# Nanobody recognition of a nitrite reductase small subunit

The target was the nitrite reductase small subunit from Corynebacterium, possibly a single domain of it: MTVTTATRTFTVCRAEELEENLGAGVLLPDGTQIALFRVPTGEPDRAGRMPDSTVFAVSNIDPYSGAAVISRGIVGEVDGEPTVASPLLKQRFSLSDGHSLEDADHRLAVYPVETSGGRILVRC

The starting binder was a nanobody (VHH): DVQLVESGGGLVQPGGSLRLSCAASGRTVRRYNMGWFRQAPGKEREFIGAIRAFSGKTYYALSEKGRFTISRDNSKNTLYLQMNSLRPEDTAVYYCAAAFGFFRDPNEVDYWGQGTLVTVSS

Predicted complex (target, then binder):
């Protein structure tokens, strides 16, 4: 059995520092550039409000252009998947698993995220 | 970490059906895409299909002919593979797979089950 990667966990910021639907760019100590998004998720309550949110961590690198711009992308939703559209060419990606909605050949890297003690932790 | 345990494999006659189960456990397991691969003797591990954790939508190998259906019961954290119209060439070890990102290739999978053997023979 071969283990192909060693997993590392980085504390990146406090959860209260993230505004809903507004991306935040972060450079991890290993040089990885990520974009964090806090997105309203879960079931709407009786008033239609979304009381829960989920934090997603994706690569800040747009796989079509190579530019570090995903943190400036526009959050949306398609078929129950939270998405981000790149600000350059408007390709859309799932924030949850990185699938490109435009084709099968491009993916946005995604990273597991946790909140612990009010802080956001990202696993690479 | 995520742990995956397959069950439901066995001997089945050609034309028969079989449903495989994969019990999944672990912190945040519901955030993981889950799917199935199989490996016939002497062959590489082959993608069958997967279900996306967030939306619940399924996707299958491009070669899939519609005999297999993937579903997931989130209340039990269990993934299923319904296999119909089984043929001798479906004989393989079937593996449950989980990954945080989208996957189609074995090198994109984060966690594997131990596998369950399906034999299709008279």
């Amino acid at each position: 059995m071969t283990v192909t990667t060693a997993t590392r966990t980085f504390t990146v910021c406090r959860a209260e520092e993230l505004e809903e639907n507004l991306g935040a760019g972060v450079l991890l100590p290993d040089g990885t550039q990520i974009a964090l998004f806090r997105v309203p998720t879960g079931e709407p309550d009786r008033a239609g409000r979304m009381p829960d949110s989920t934090v997603f961590a994706v690569s800040n690198i747009d796989p079509y252009s190579g530019a570090a711009v995903i943190s400036r992308g526009i959050v949306g939703e398609v078929d129950g998947e939270p998405t981000v559209a790149s600000p350059l060419l408007k390709q859309r990606f799932s924030l949850s698993d990185g699938h490109s909605l435009e084709d099968a050949d491009h993916r946005l890297a995604v990273y597991p995220v946790e909140t612990s003690g009010g802080r956001i932790l990202v696993r690479c | 970490d995520v742990q995956l345990v397959e069950s439901g494999g066995g001997l089945v006659q050609p034309g028969g059906s079989l449903r495989l189960s994969c019990a999944a456990s672990g912190r945040t397991v519901r955030r993981y895409n889950m799917g199935w691969f199989r490996q016939a003797p002497g062959k590489e591990r082959e993608f069958i299909g997967a279900i996306r954790a967030f939306s619940g939508k399924t996707y299958y190998a491009l070669s899939e002919k519609g005999r297999f259906t993937i579903s997931r019961d989130n209340s039990k954290n269990t993934l299923y593979l319904q296999m119909n119209s089984l043929r001798p060439e479906d004989t393989a070890v079937y593996y449950c797979a989980a990954a945080f990102g989208f996957f189609r290739d074995p090198n994109e999978v984060d966690y594997w089950g131990q596998g369950t053997l399906v034999t299709v023979s008279s």

Residues are numbered sequentially along each chain, not by an antibody scheme. All structures were computed, and every binding outcome is a prediction from a modelled interface, not a measurement.

The site combined strands and loops. The target's acidic Glu81 and Asp97 formed salt bridges with binder Arg52 and hydrogen bonds with binder Ser55 and Asn33, respectively. Two largely nonpolar target patches, around Phe56 and Tyr111, received binder Phe54 and Phe100. Target Arg107 met binder Phe102 and Glu108.

Each step applied one or two swaps to the reference, the best design up to that point.

## Step 1: Arg31Lys/Arg52Ser

With Arg31Lys/Arg52Ser, predicted affinity fell, and the start remained the reference. Arg31 in CDR1 had only grazed the target, whereas Arg52 in CDR2 had bridged target Glu81 and Asp97 and rested against His99. The variant could not be placed reliably. Serine lacks the reach and charge to span two carboxylates, a likely cause, although the swaps were not separated.

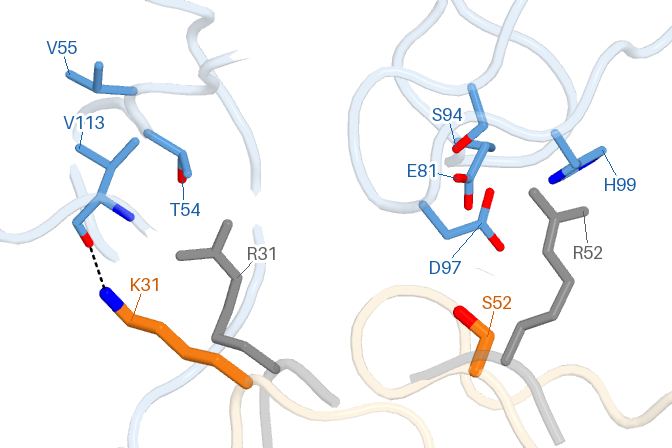
Arg31Lys/Arg52Ser near target Val55, Glu81, Asp97 and His99, with old side chains gray, new ones orange and target residues blue. Only one of the repeated predictions is pictured each time, with dashes for its possible hydrogen bonds; some don't hold up in repeat predictions, and the text doesn't count them.

## Step 2: Arg31Thr/Gly101Leu

Arg31Thr/Gly101Leu brought a large predicted loss and was dropped. Gly101 in CDR3 had lightly touched target Asp97 and Val110, and binder Arg31 had been similarly peripheral. No dependable pose emerged. Leucine may have been too bulky where the loop approached the target, but this pair alone could not establish that.

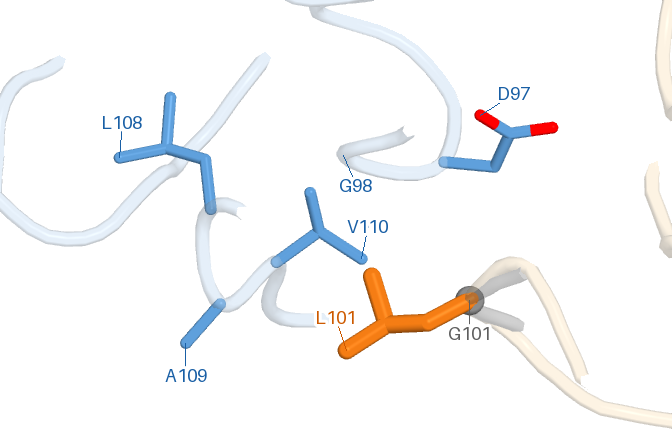
Gly101Leu, overlaid on the reference pose, beside target Asp97 and Val110.

## Step 3: Phe54Val/Gly101Pro

The Phe54Val/Gly101Pro variant was far less likely to bind, by the model, and was set aside. Phe54 in CDR2 had lain against target Phe56, Pro82 and Ser96; the new contacts were uncertain. Valine would cover less of that patch, and proline could distort the CDR3 backbone at position 101. Either effect might have been responsible.

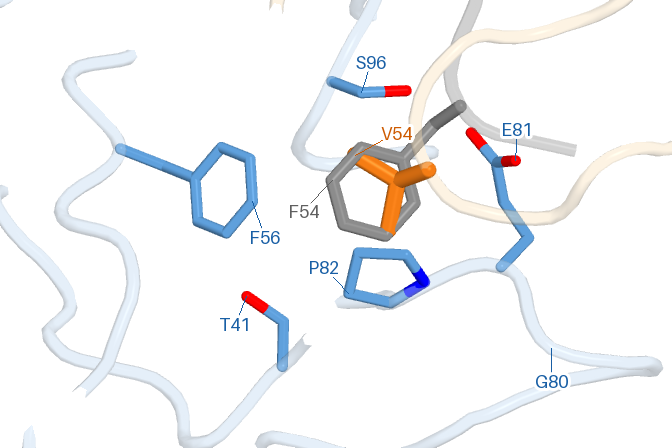
Phe54Val with target Phe56, Pro82 and Ser96.

## Step 4: Asn33Ser/Glu108Asp

Asn33Ser/Glu108Asp was expected to reduce affinity sharply, so the reference stood. Asn33 in CDR1 had hydrogen-bonded to target Asp97, and Glu108 in CDR3 had formed a salt bridge with target Arg107. The variant had no well-defined pose. Both swaps preserved general chemistry while shortening the side chain, suggesting that reach mattered for at least one contact.

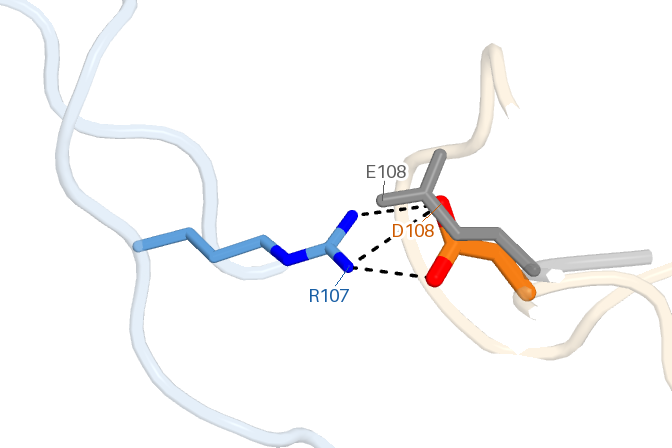
Glu108Asp with target Arg107.

## Step 5: Tyr32Lys/Gly101Phe

Predicted affinity fell steeply with Tyr32Lys/Gly101Phe, and neither swap was kept. Tyr32 in CDR1 had made a hydrogen bond to target Arg123, which lysine might instead repel. Phenylalanine at binder position 101 could have crowded target Asp97 and Val110. With two swaps and no trustworthy pose, both explanations remained open.

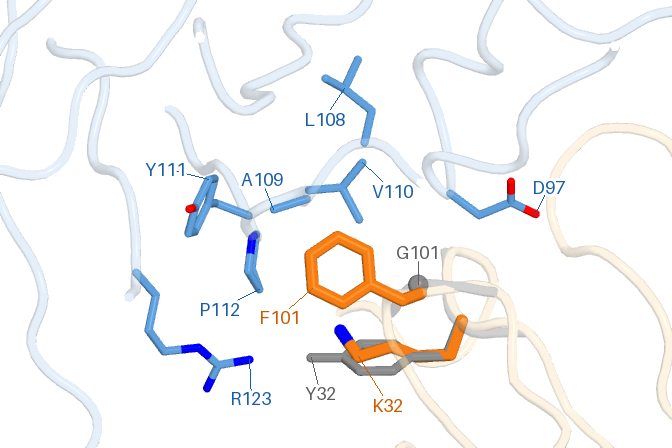
Tyr32Lys/Gly101Phe, overlaid on the reference pose, with target Asp97, Val110 and Arg123.

## Step 6: Arg104Thr

Arg104Thr gave a predicted loss and was discarded. Arg104 in CDR3 had merely brushed target Arg107, and the threonine variant could not be positioned with confidence. So faint a contact did not explain the result.

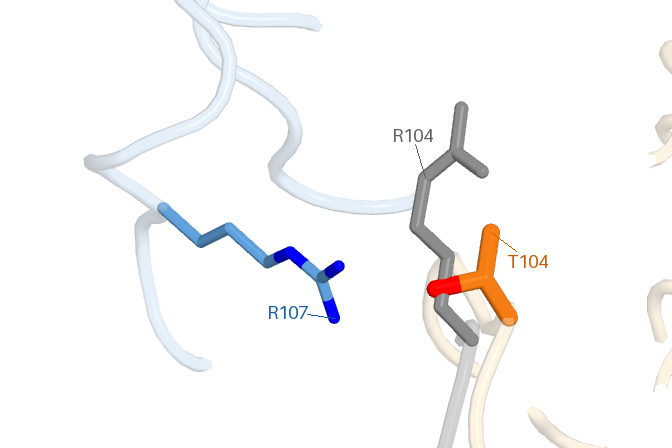
Arg104Thr beside target Arg107.

## Step 7: Gly101Ala/Asp110Glu

With Gly101Ala/Asp110Glu, predicted affinity rose, and this variant became the reference. Ala101 touched target Asp97 and Val110 as lightly as glycine had, while binder position 110, also in CDR3, made no lasting contact before or after. The contacts therefore offered no explanation. Alanine may have restrained the loop while remaining small enough to fit, but neither swap could be credited alone.

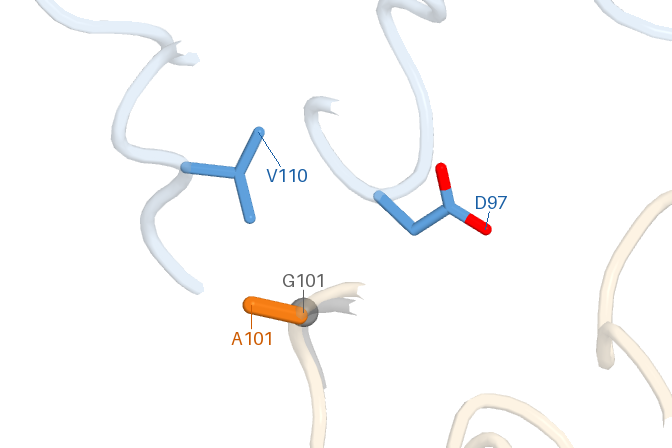
Gly101Ala with target Asp97 and Val110.

## Step 8: Asn33Arg

Asn33Arg was expected to reduce affinity greatly and was not retained. In the new reference, binder Asn33 had only skimmed target Asp97. Arginine might seem a natural partner for that acid, yet the model found no convincing pose. The long side chain perhaps lacked room, with binder Arg52 already engaging the same carboxylate.

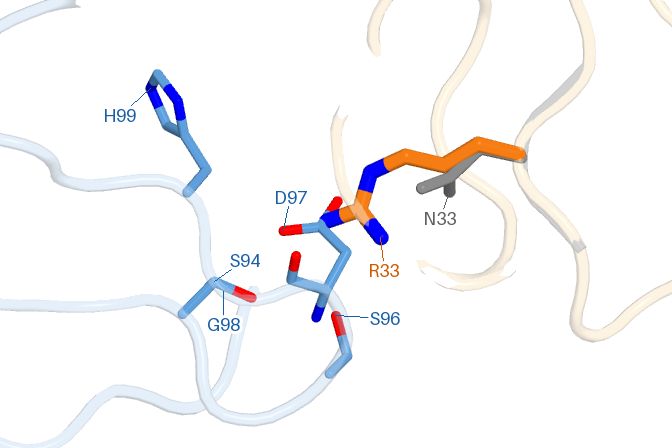
Asn33Arg, overlaid on the reference pose, near target Ser96, Asp97 and His99.

## Step 9: Phe100Tyr

Phe100Tyr left predicted affinity essentially unchanged, and the reference kept phenylalanine. Both rings at this CDR3 position packed against target Val110, Tyr111 and Pro112. The ring apparently supplied what the patch needed, and the hydroxyl was tolerated without evident benefit.

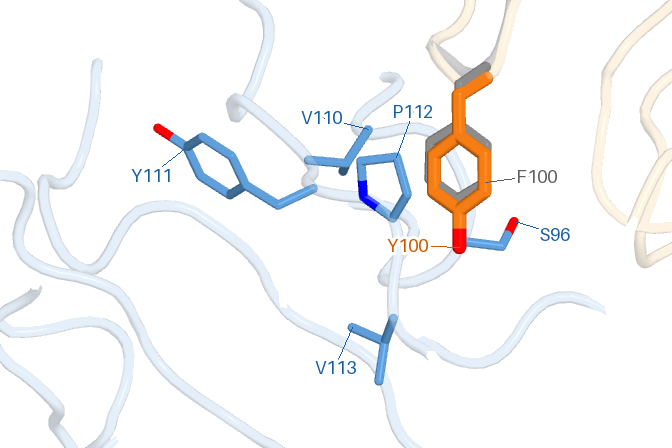
Phe100Tyr with target Val110, Tyr111 and Pro112.

## Step 10: Arg104Tyr

Arg104Tyr made binding much less likely, by the model, and the reference was unchanged. The binder's arginine had made only glancing contact with target Arg107, and tyrosine yielded no reliable pose. Since threonine had also fared poorly, Arg104 may have supported the shape of CDR3, a role that target contacts would not reveal.

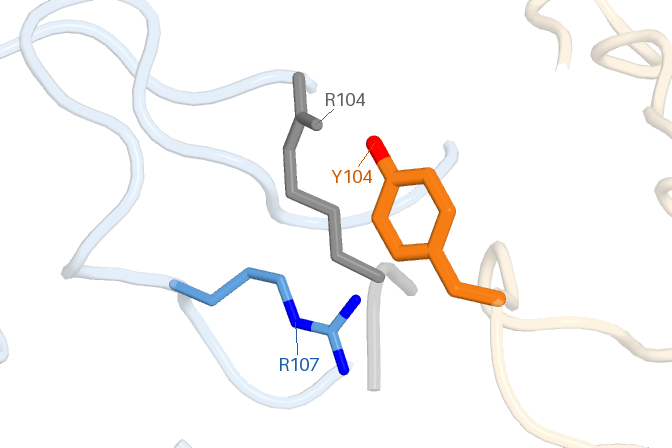
Arg104Tyr beside target Arg107.

## Step 11: Asn33Arg/Phe100Tyr

Combining Asn33Arg/Phe100Tyr produced a large predicted loss, and the pair was dropped. The light contact with target Asp97 and the ring packing around target Tyr111 gave way to an uncertain pose. The single swaps pointed to Arg33 as the likely cause, because Tyr100 alone had been neutral.

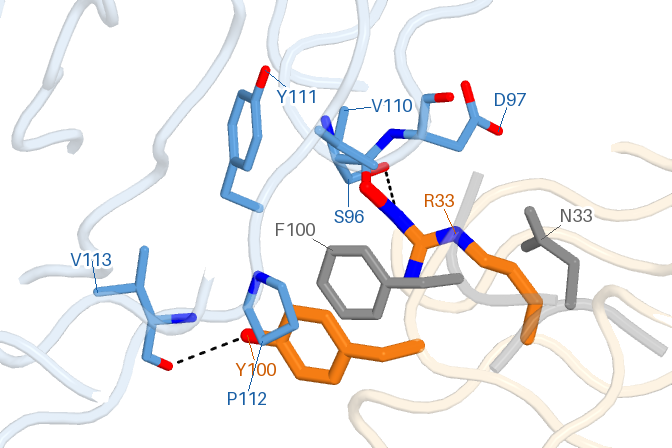
Asn33Arg/Phe100Tyr with target Asp97, Val110, Tyr111 and Pro112.

## Step 12: Arg31Thr

Arg31Thr on its own was expected to enhance affinity and was carried into the reference. Neither arginine nor threonine held a steady target contact in this background, and a salt bridge between binder Arg27 and target Glu114 was lost. The contacts thus did not account for the gain. The result did suggest that Gly101Leu had driven the loss in step 2, although the backgrounds differed.

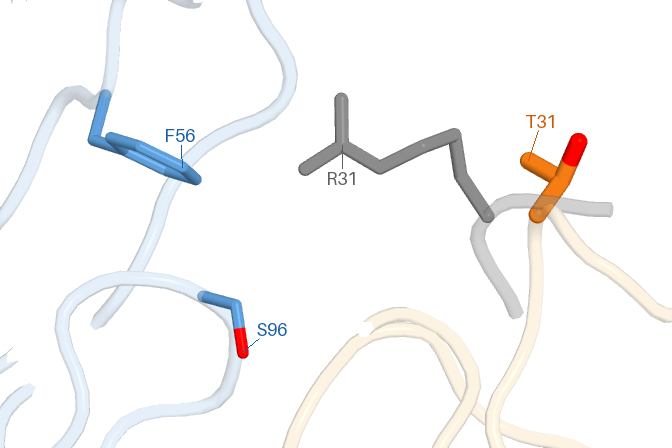
Arg31Thr near target Phe56 and Ser96.

## Step 13: Arg30Ser

Arg30Ser yielded a predicted gain and joined the reference. This CDR1 position had no persistent contact with the target as either residue. Removing a long, charged side chain may have helped the loop settle, but the contacts gave no direct evidence for that.

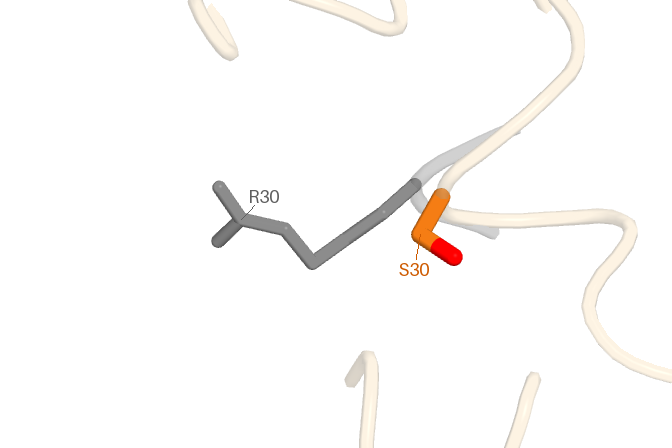
Arg30Ser, with no target residue close enough to be drawn.

## Step 14: Phe100Gln

After Phe100Gln, predicted affinity fell sharply, so phenylalanine stayed. Its ring had covered target Val110, Tyr111 and Pro112, whereas the glutamine variant found no secure placement. Together with the tolerance of tyrosine, this suggested that the patch preferred a broad aromatic face to a flexible polar amide.

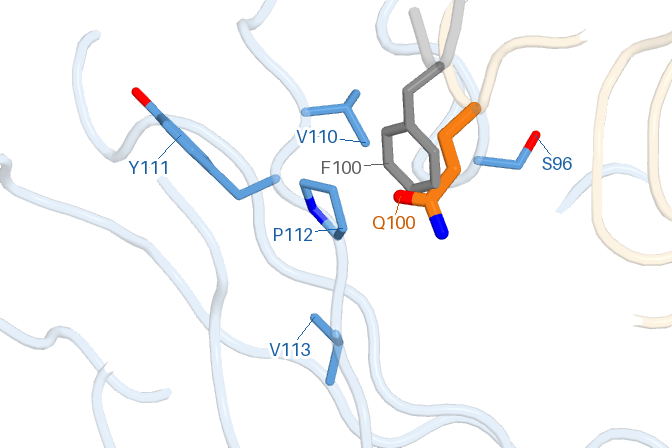
Phe100Gln with target Val110, Tyr111 and Pro112.

## Step 15: Phe102Asn/Arg104Gly

Phe102Asn/Arg104Gly led to a large predicted loss and was not adopted. Phe102 in CDR3 had nestled against target Asp97, His99 and Arg107, with a hydrogen bond joining its backbone to that of Asp97. The variant's pose was unresolved. Asparagine would offer less packing surface, but the pair also removed binder Arg104, already sensitive to replacement despite its marginal contact, so the loss could not be assigned to one swap.

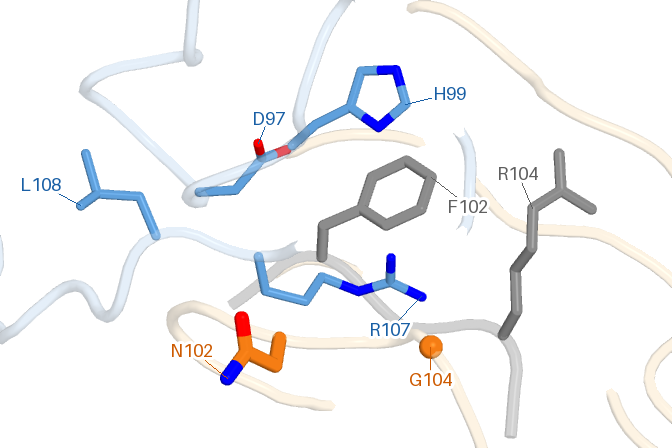
Phe102Asn/Arg104Gly, overlaid on the reference pose, with target Asp97, His99 and Arg107.

## The final design

The best design was the reference from step 13, carrying Arg30Ser/Arg31Thr/Gly101Ala/Asp110Glu: DVQLVESGGGLVQPGGSLRLSCAASGRTVSTYNMGWFRQAPGKEREFIGAIRAFSGKTYYALSEKGRFTISRDNSKNTLYLQMNSLRPEDTAVYYCAAAFAFFRDPNEVEYWGQGTLVTVSS

By the model, it was far more likely to bind than the start, and its interface was predicted with moderate confidence. None of the retained swaps supplied a principal contact.

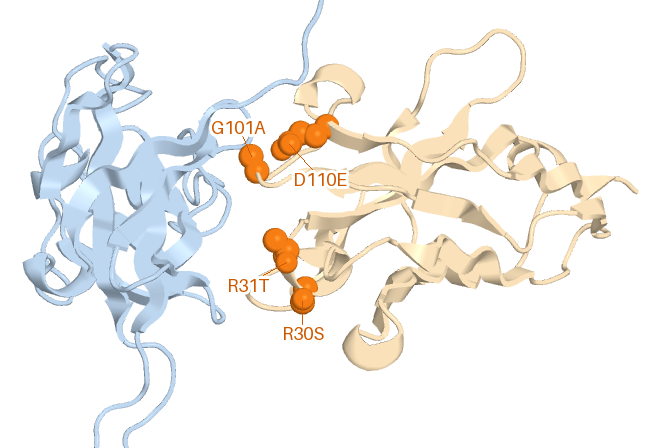
The whole final complex, with the target pale blue, the binder pale orange and side chains that differ from the start as orange spheres.

## What this target wants from a binder

The predictions favored three aromatic anchors on the binder: Phe54 against target Phe56, Pro82 and Ser96; phenylalanine or tyrosine at 100 against target Val110, Tyr111 and Pro112; and Phe102 against target Asp97, His99 and Arg107. The evidence was clearest at position 100, the only anchor varied alone.

Around these rings, the favored designs kept matched polar partners. Binder Arg52 bridged target Glu81 and Asp97, binder Ser55 and Asn33 hydrogen-bonded to those acids, and binder Glu108 paired with target Arg107. At the binder's margins, the predictions preferred small polar residues at 30 and 31, arginine at 104, and alanine at 101 together with glutamate at 110.

They disfavored arginine at binder position 33, glutamine at 100, and threonine or tyrosine at 104. On the weaker evidence of paired swaps, they also argued against bulky residues or proline at 101, lysine at 32, and shorter side chains at 33, 52, 54, 102 and 108.